The starting design is a 120-residue nanobody that sits against a mostly helical face of its target, a bacterial DUF3764 domain-containing protein (the sequence may cover only one domain). All structures and all gains or losses in binding described here are computed, and none has been checked by measurement.

Target: MTETTVLDFRLSNSFEEYRDHMNAPEQQAMFAQMGVSTFYIGVCKDDPTRATVMFQGPENVLHDVFINPETKPVVEASGHVYDGTVITRWLA

Starting nanobody: QVQLQESGGGLVQPGGSLRLSCTASESKVTIFFMGWYRQISGKERELVARITKASGSTDYSDSVKGRFTITRDNTKNTVYLQMNSLKRGDTAVYYCNAFILAYGELQNIWGQGTQVTVSS

Modelled complex:
Amino acid sequence: MTETTVLDFRLSNSFEEYRDHMNAPEQQAMFAQMGVSTFYIGVCKDDPTRATVMFQGPENVLHDVFINPETKPVVEASGHVYDGTVITRWLA
Amino acid sequence: QVQLQESGGGLVQPGGSLRLSCTASESKVTIFFMGWYRQISGKERELVARITKASGSTDYSDSVKGRFTITRDNTKNTVYLQMNSLKRGDTAVYYCNAFILAYGELQNIWGQGTQVTVSS
């Protein structure tokens, strides 16, 4: 089963800074090492402090890494505000 | 520093079984998932099986589904690969893998590899 993980969150930086971090080759290589890929990175049109990213990969892999509290500093290096992130997960 | 210790490889006839094990060394790093990749001679390393620490979710390559089973013992940071109904095409070096958080960095670590040979 392939799982899509959607994260809806606040930014502590600009969307351009967040997007550039996420699209950096080393960041994409880390996602590939997890077996996941990003297929959407966007900012809310009506609120530039709100963003969404969508991942596709094996069941539970991204979710289990993300929800571990030790991951918070790694996530926040991108400008993604960890606390208050809304997570939805979809199966196809 | 985390090291992976693998065991259980060897020579077996077609239709036979082997059980691989891999133990992560004692460390203060977080392990998110562990699994097995293999490298068939002349090909790139490919996923065989993976199991997550928190949920116990498993993922298998299509070529091994129904024949191989990955399990884990969380108390020992150990994973096991039960390989049944082995075929000559399963001959490869099998590498243990772990995805960890260490020194503020997410990273893969790899075992030294163990040879599995399926031959009459």

Residues are numbered sequentially along each chain, not by an antibody scheme. In CDR1, nanobody Thr30 hydrogen-bonds to target Glu70, Phe32 lies against target Val65 and Asn68, and Phe33 against target Met34 and Val61. In CDR2, Ser55 and Ser57 hydrogen-bond to target Asp64 and Asn60 respectively, and Asp59 rests on target Pro58. In CDR3, Phe99 covers target Met30, Met34 and Val65, Leu101 meets target Glu70, Leu106 meets target Met30 and Val74, and Asn108 lies against target Gln33. Every swap is made in the nanobody, and each mutant is built on and compared with the running best, initially this design.

The CDR2 pair p.Arg50Lys and p.Asp59Trp is predicted to hurt binding badly. Arg50 only grazes target Met34 and Pro58, whereas Lys50 hydrogen-bonds to the Met34 backbone. Trp59 rests on target Pro58 just as the aspartate does. These contacts do not explain the loss, and neither swap can be singled out. Both are dropped.

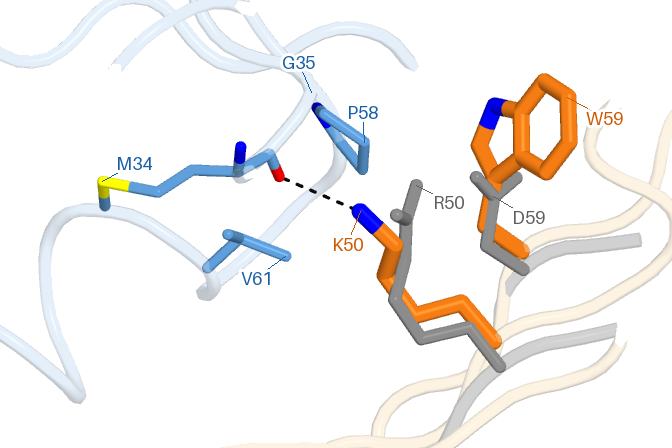
Swaps p.Arg50Lys and p.Asp59Trp beside target Met34, Gly35, Pro58 and Val61, with old side chains gray, new ones orange and target residues blue. Throughout, dashed lines are the polar contacts of just the one model drawn; the text follows the consensus of the predictions, so the two can differ.

The model suggests that p.Ala54Arg in CDR2, together with p.Ala102Arg in CDR3, leaves affinity higher than before. Ala54 hardly reaches target Asp64, but Arg54 lies along Asp64 and Ile67 and forms a salt bridge with the aspartate. Nanobody Phe32 also gains a contact with target Thr71. Position 102 has no lasting target contact as either residue, so Arg54 is the likelier contributor, although this mutant does not separate the two. Both swaps enter the running best.

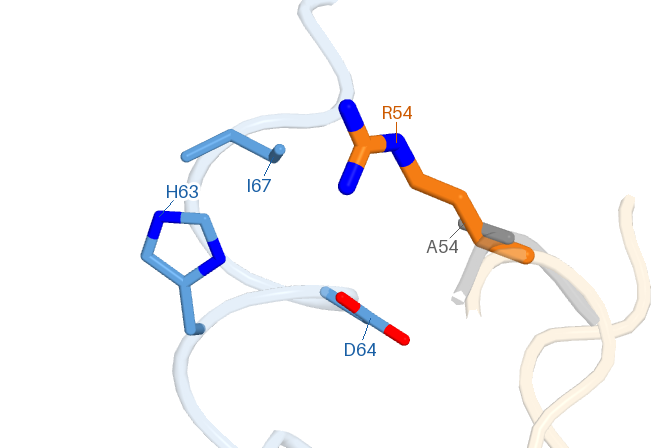
Swap p.Ala54Arg with target His63, Asp64 and Ile67.

Modelled against the target, p.Arg54Lys shows essentially no change in affinity. Lysine keeps the packing against target Asp64 and Ile67 but not the salt bridge. That particular bond therefore appears dispensable when a long, positively charged side chain still covers the site. Arg54 stays.

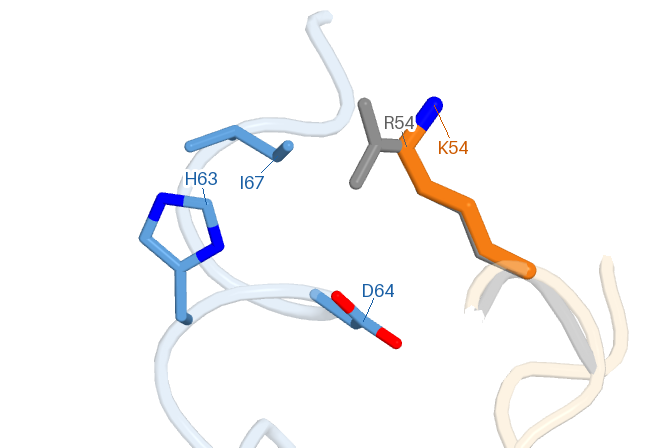
Swap p.Arg54Lys with target His63, Asp64 and Ile67.

Predicted affinity after p.Leu106Thr, in CDR3, is sharply reduced. In the running best, Leu106 fits against target Met30, Val65 and Val74, all nonpolar. Threonine keeps only a faint contact with Met30, probably because it is too short and too polar to cover this hydrophobic patch. Leu106 is retained.

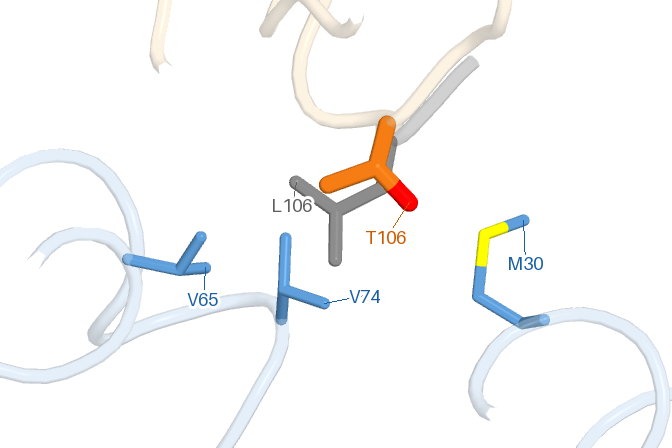
Swap p.Leu106Thr with target Met30, Val65 and Val74.

In the model, p.Arg54Gly appears unfavorable to binding. Glycine only brushes target Asp64, giving up both the salt bridge and the packing against Ile67, and it may also loosen the loop. Since Arg102 is still present, position 54 evidently matters in its own right, and the lysine result suggests that length and perhaps charge are what it supplies. The swap is discarded.

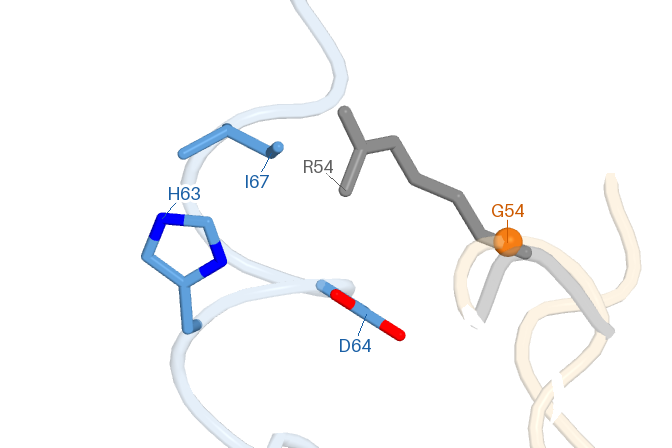
Swap p.Arg54Gly with target His63, Asp64 and Ile67.

Combining p.Arg54Tyr with p.Phe99Tyr is predicted to weaken binding severely. The mutant cannot be placed reliably on the target, so its contacts are unknown. Tyr54 removes the positive charge beside target Asp64, and Tyr99 adds a hydroxyl to a ring that sat among target Met30, Met34 and Val65. Either could be costly, and neither is kept.

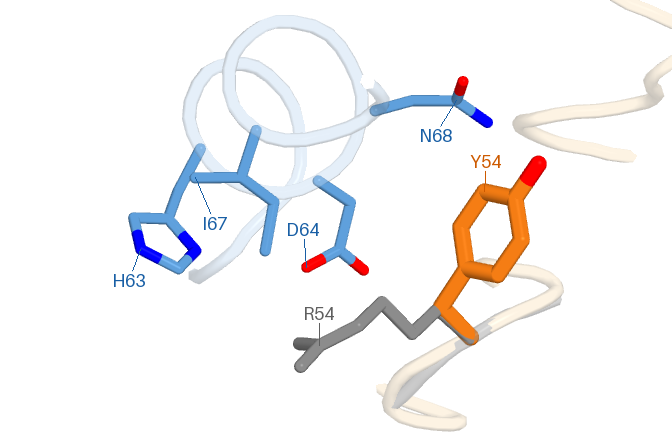
Swap p.Arg54Tyr, laid onto the earlier design's pose, with target His63, Asp64, Ile67 and Asn68.

Calculation suggests that p.Phe33Ile in CDR1 with p.Thr52Arg in CDR2 leaves affinity far lower than before. Again no dependable binding position emerges. In the running best, Phe33 contacts target Met34 and Val61, and Thr52 also touches Val61. Losing the aromatic ring or crowding a large charged group onto this nonpolar spot could each be responsible. The running best is unchanged.

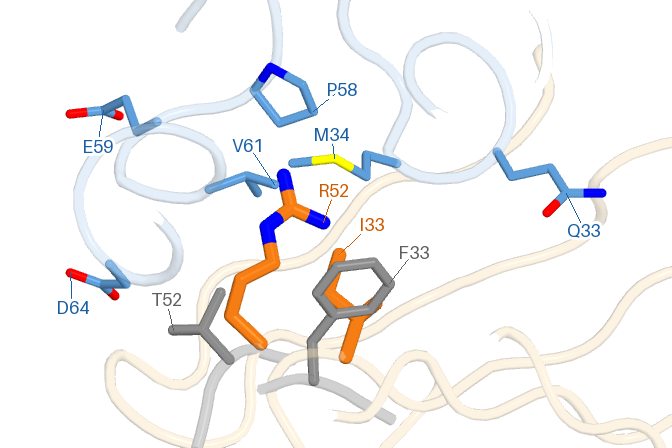
Swaps p.Thr52Arg and p.Phe33Ile with target Gln33, Met34, Pro58, Glu59, Val61 and Asp64.

The p.Asp59Pro mutant shows a large loss in computed affinity. Position 59 no longer holds its contact with target Pro58, and the effect spreads: nanobody Phe33 loses target Met34, Thr52 loses target Val61, and Arg54 loses its salt bridge to target Asp64. Proline restricts the backbone and lacks an amide hydrogen, so it may distort the strand that supports CDR2. Asp59 remains.

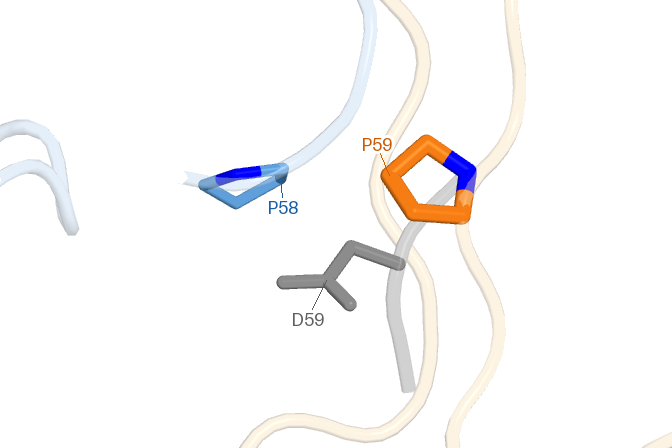
Swap p.Asp59Pro with target Pro58.

Expected affinity after p.Ser55Thr is about the same. Like serine, threonine sits against target Asn60 and hydrogen-bonds to target Asp64. The shared hydroxyl seems to do the work, and the extra methyl group brings no evident benefit. Ser55 is kept.

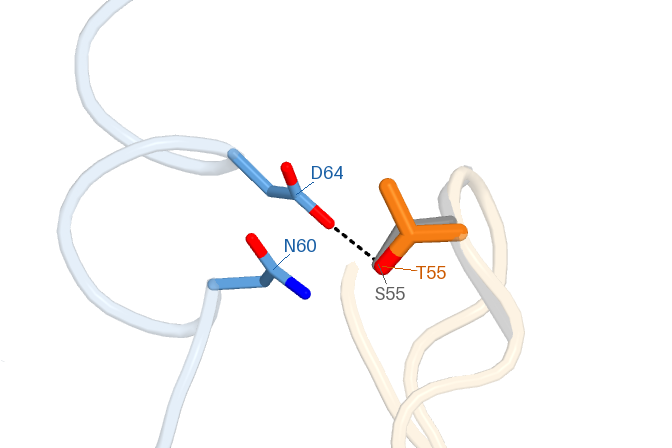
Swap p.Ser55Thr with target Asn60 and Asp64.

Placed in the running best, p.Asn108Ala in CDR3 is predicted to be favorable to binding. Asn108 touches target Gln33 and hydrogen-bonds to it. Ala108 keeps the packing and bonds to Gln33 through its backbone instead, while nanobody Phe99 gains a contact with the same glutamine. The smaller side chain plausibly lets Gln33 settle closer to the loop. The swap is carried forward alongside Arg54 and Arg102.

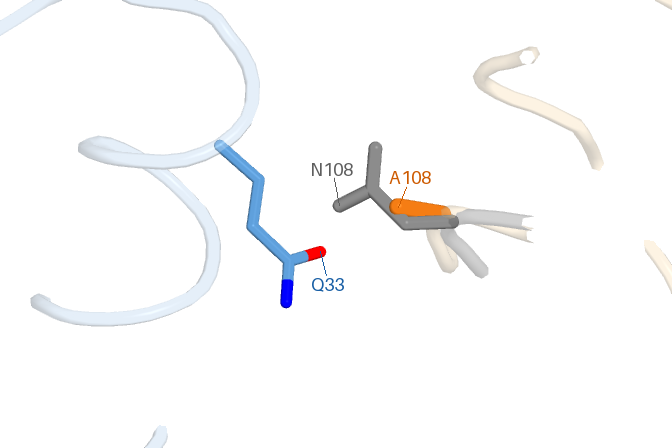
Swap p.Asn108Ala with target Gln33.

The pair p.Thr52Met and p.Phe99Val is computed to hurt binding greatly. Met52 keeps the contact with target Val61 and adds one with Asp64. Val99, however, only skims target Gln33 and Met34, where phenylalanine covers both along with Met30 and Val65. Nanobody Ser57 also stops packing against target Asn60, and Ala108 loses its backbone bond to Gln33. A gap left by the small valine is a likely cause, though Met52 may share the blame. Both swaps are dropped.

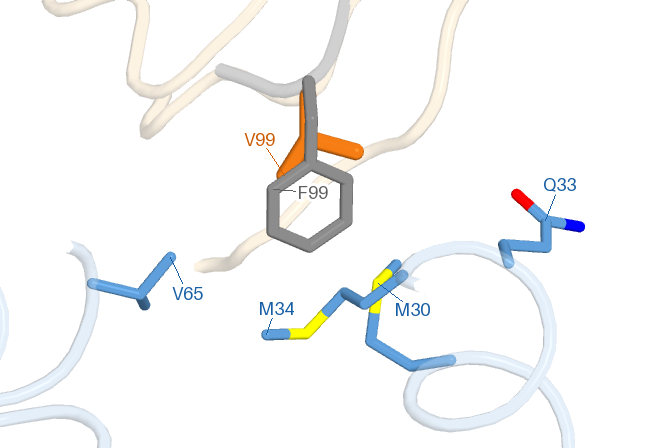
Swap p.Phe99Val with target Met30, Gln33, Met34 and Val65.

The model puts affinity lower than before with p.Arg50Leu and p.Phe99Trp. Leu50 turns a set of glancing contacts into firm packing against target Val61, and nanobody Tyr37 gains a hydrogen bond to the backbone of target Gln33. Trp99 keeps target Met30, Gln33 and Met34 but loses Val65, and Ala108 loses both its bond and its packing with Gln33. The larger ring may fit the site less well, though its effect is not isolated. Neither swap is adopted.

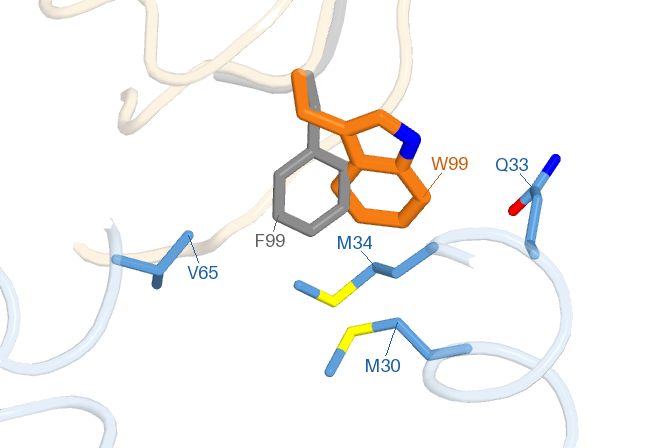
Swap p.Phe99Trp with target Met30, Gln33, Met34 and Val65.

The mutant carrying p.Ser57Gln and p.Phe99Trp shows a steep predicted loss in affinity. Gln57 preserves the hydrogen bond and packing with target Asn60 and also reaches target Glu59. Trp99 again misses target Val65, and Ala108 again parts from target Gln33. The repeated pattern implicates tryptophan, but the contacts do not explain why the loss is deeper here. The running best stands.

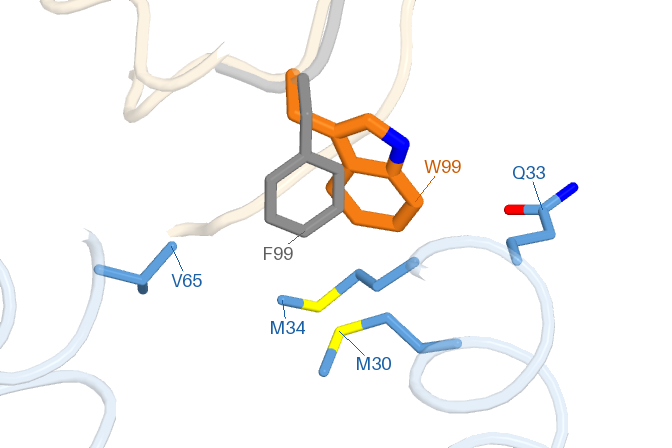
Swap p.Phe99Trp, from the mutant with p.Ser57Gln, beside target Met30, Gln33, Met34 and Val65.

Computed affinity after p.Thr30Ile and p.Phe99Lys is greatly reduced. The model finds no convincing arrangement for the complex. Isoleucine lacks the hydroxyl with which nanobody Thr30 bonds to target Glu70, and lysine would bring a charge into the largely nonpolar site formed by target Met30, Met34 and Val65. Both are plausible penalties that this mutant cannot tell apart, and both swaps are set aside.

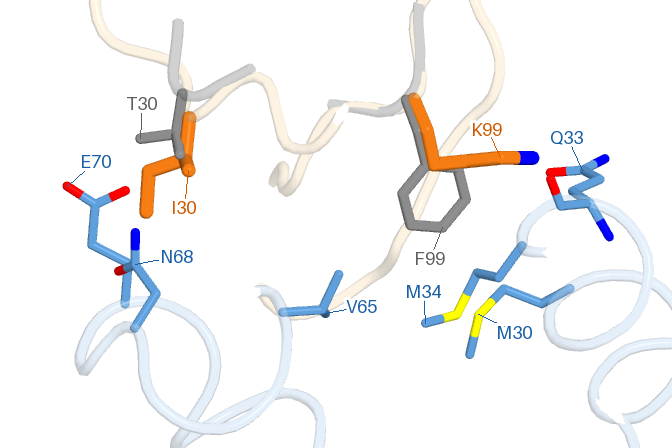
Swaps p.Phe99Lys and p.Thr30Ile, laid onto the earlier design's pose, with target Met30, Gln33, Met34, Val65, Asn68 and Glu70.

By prediction, p.Arg50Ala is inconsequential for binding. Arg50 only grazes target Gln33, Met34, Gly35, Pro58 and Val61, and alanine makes no stable contact at all. The arginine thus seems to contribute little, which hints that its removal alone does not account for the earlier losses in mutants changed at position 50. With no gain from the swap, Arg50 stays.

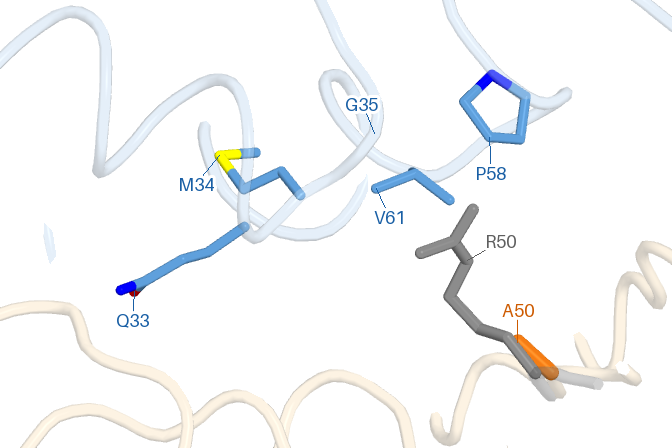
Swap p.Arg50Ala with target Gln33, Met34, Gly35, Pro58 and Val61.

Together, p.Arg50Met and p.Phe99Met are expected to hurt binding. Met50 settles against target Val61. Met99 keeps target Met30, Gln33 and Met34 but not Val65, and Ala108 loses its backbone bond to Gln33. The tolerance of alanine at position 50 points toward position 99, where a flexible chain may substitute poorly for a flat ring, although Met50 is not tested alone. Neither swap is kept.

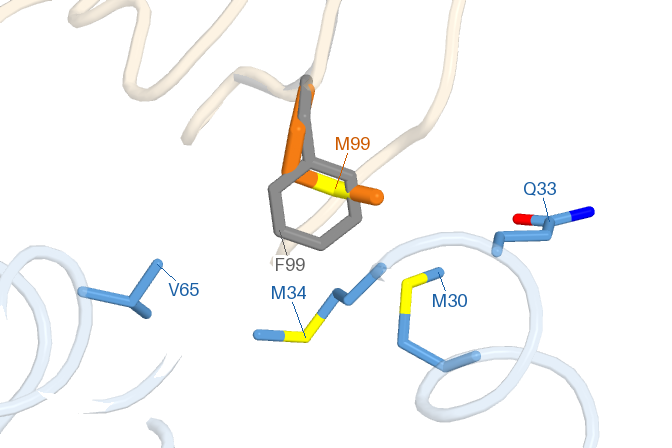
Swap p.Phe99Met with target Met30, Gln33, Met34 and Val65.

The best design overall carries p.Ala54Arg, p.Ala102Arg and p.Asn108Ala. It is predicted to bind better than the starting nanobody, and its interface is modelled with confidence.

Final nanobody: QVQLQESGGGLVQPGGSLRLSCTASESKVTIFFMGWYRQISGKERELVARITKRSGSTDYSDSVKGRFTITRDNTKNTVYLQMNSLKRGDTAVYYCNAFILRYGELQAIWGQGTQVTVSS

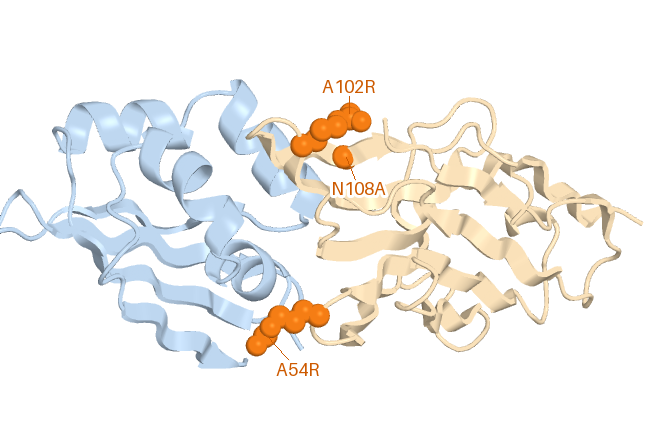
The whole final complex, with the target pale blue, the nanobody pale orange and the side chains that differ from the start as orange spheres.

The predictions favor a binder that covers the hydrophobic patch of target Met30, Met34, Val61, Val65 and Val74 with well-fitted nonpolar side chains, here Phe33, Phe99 and Leu106. The evidence is most direct for Leu106. Every mutant replacing Phe99 or Phe33 also fares worse, but each carries a second swap. Around this patch, the predictions favor a long, positively charged residue at nanobody position 54, arginine or lysine, lying along target Asp64 and Ile67. They also favor alanine over asparagine at 108, where the backbone can bond to target Gln33. Serine and threonine serve equally at 55, and the hydrogen bonds from Thr30 to target Glu70 and Ser57 to target Asn60 persist, though their worth is not isolated. Position 50 tolerates alanine, and Arg102 has no demonstrated role. The modelled results argue against threonine at 106, glycine at 54 and proline at 59 and, less directly, against crowding position 52 or changing the size or polarity of Phe99.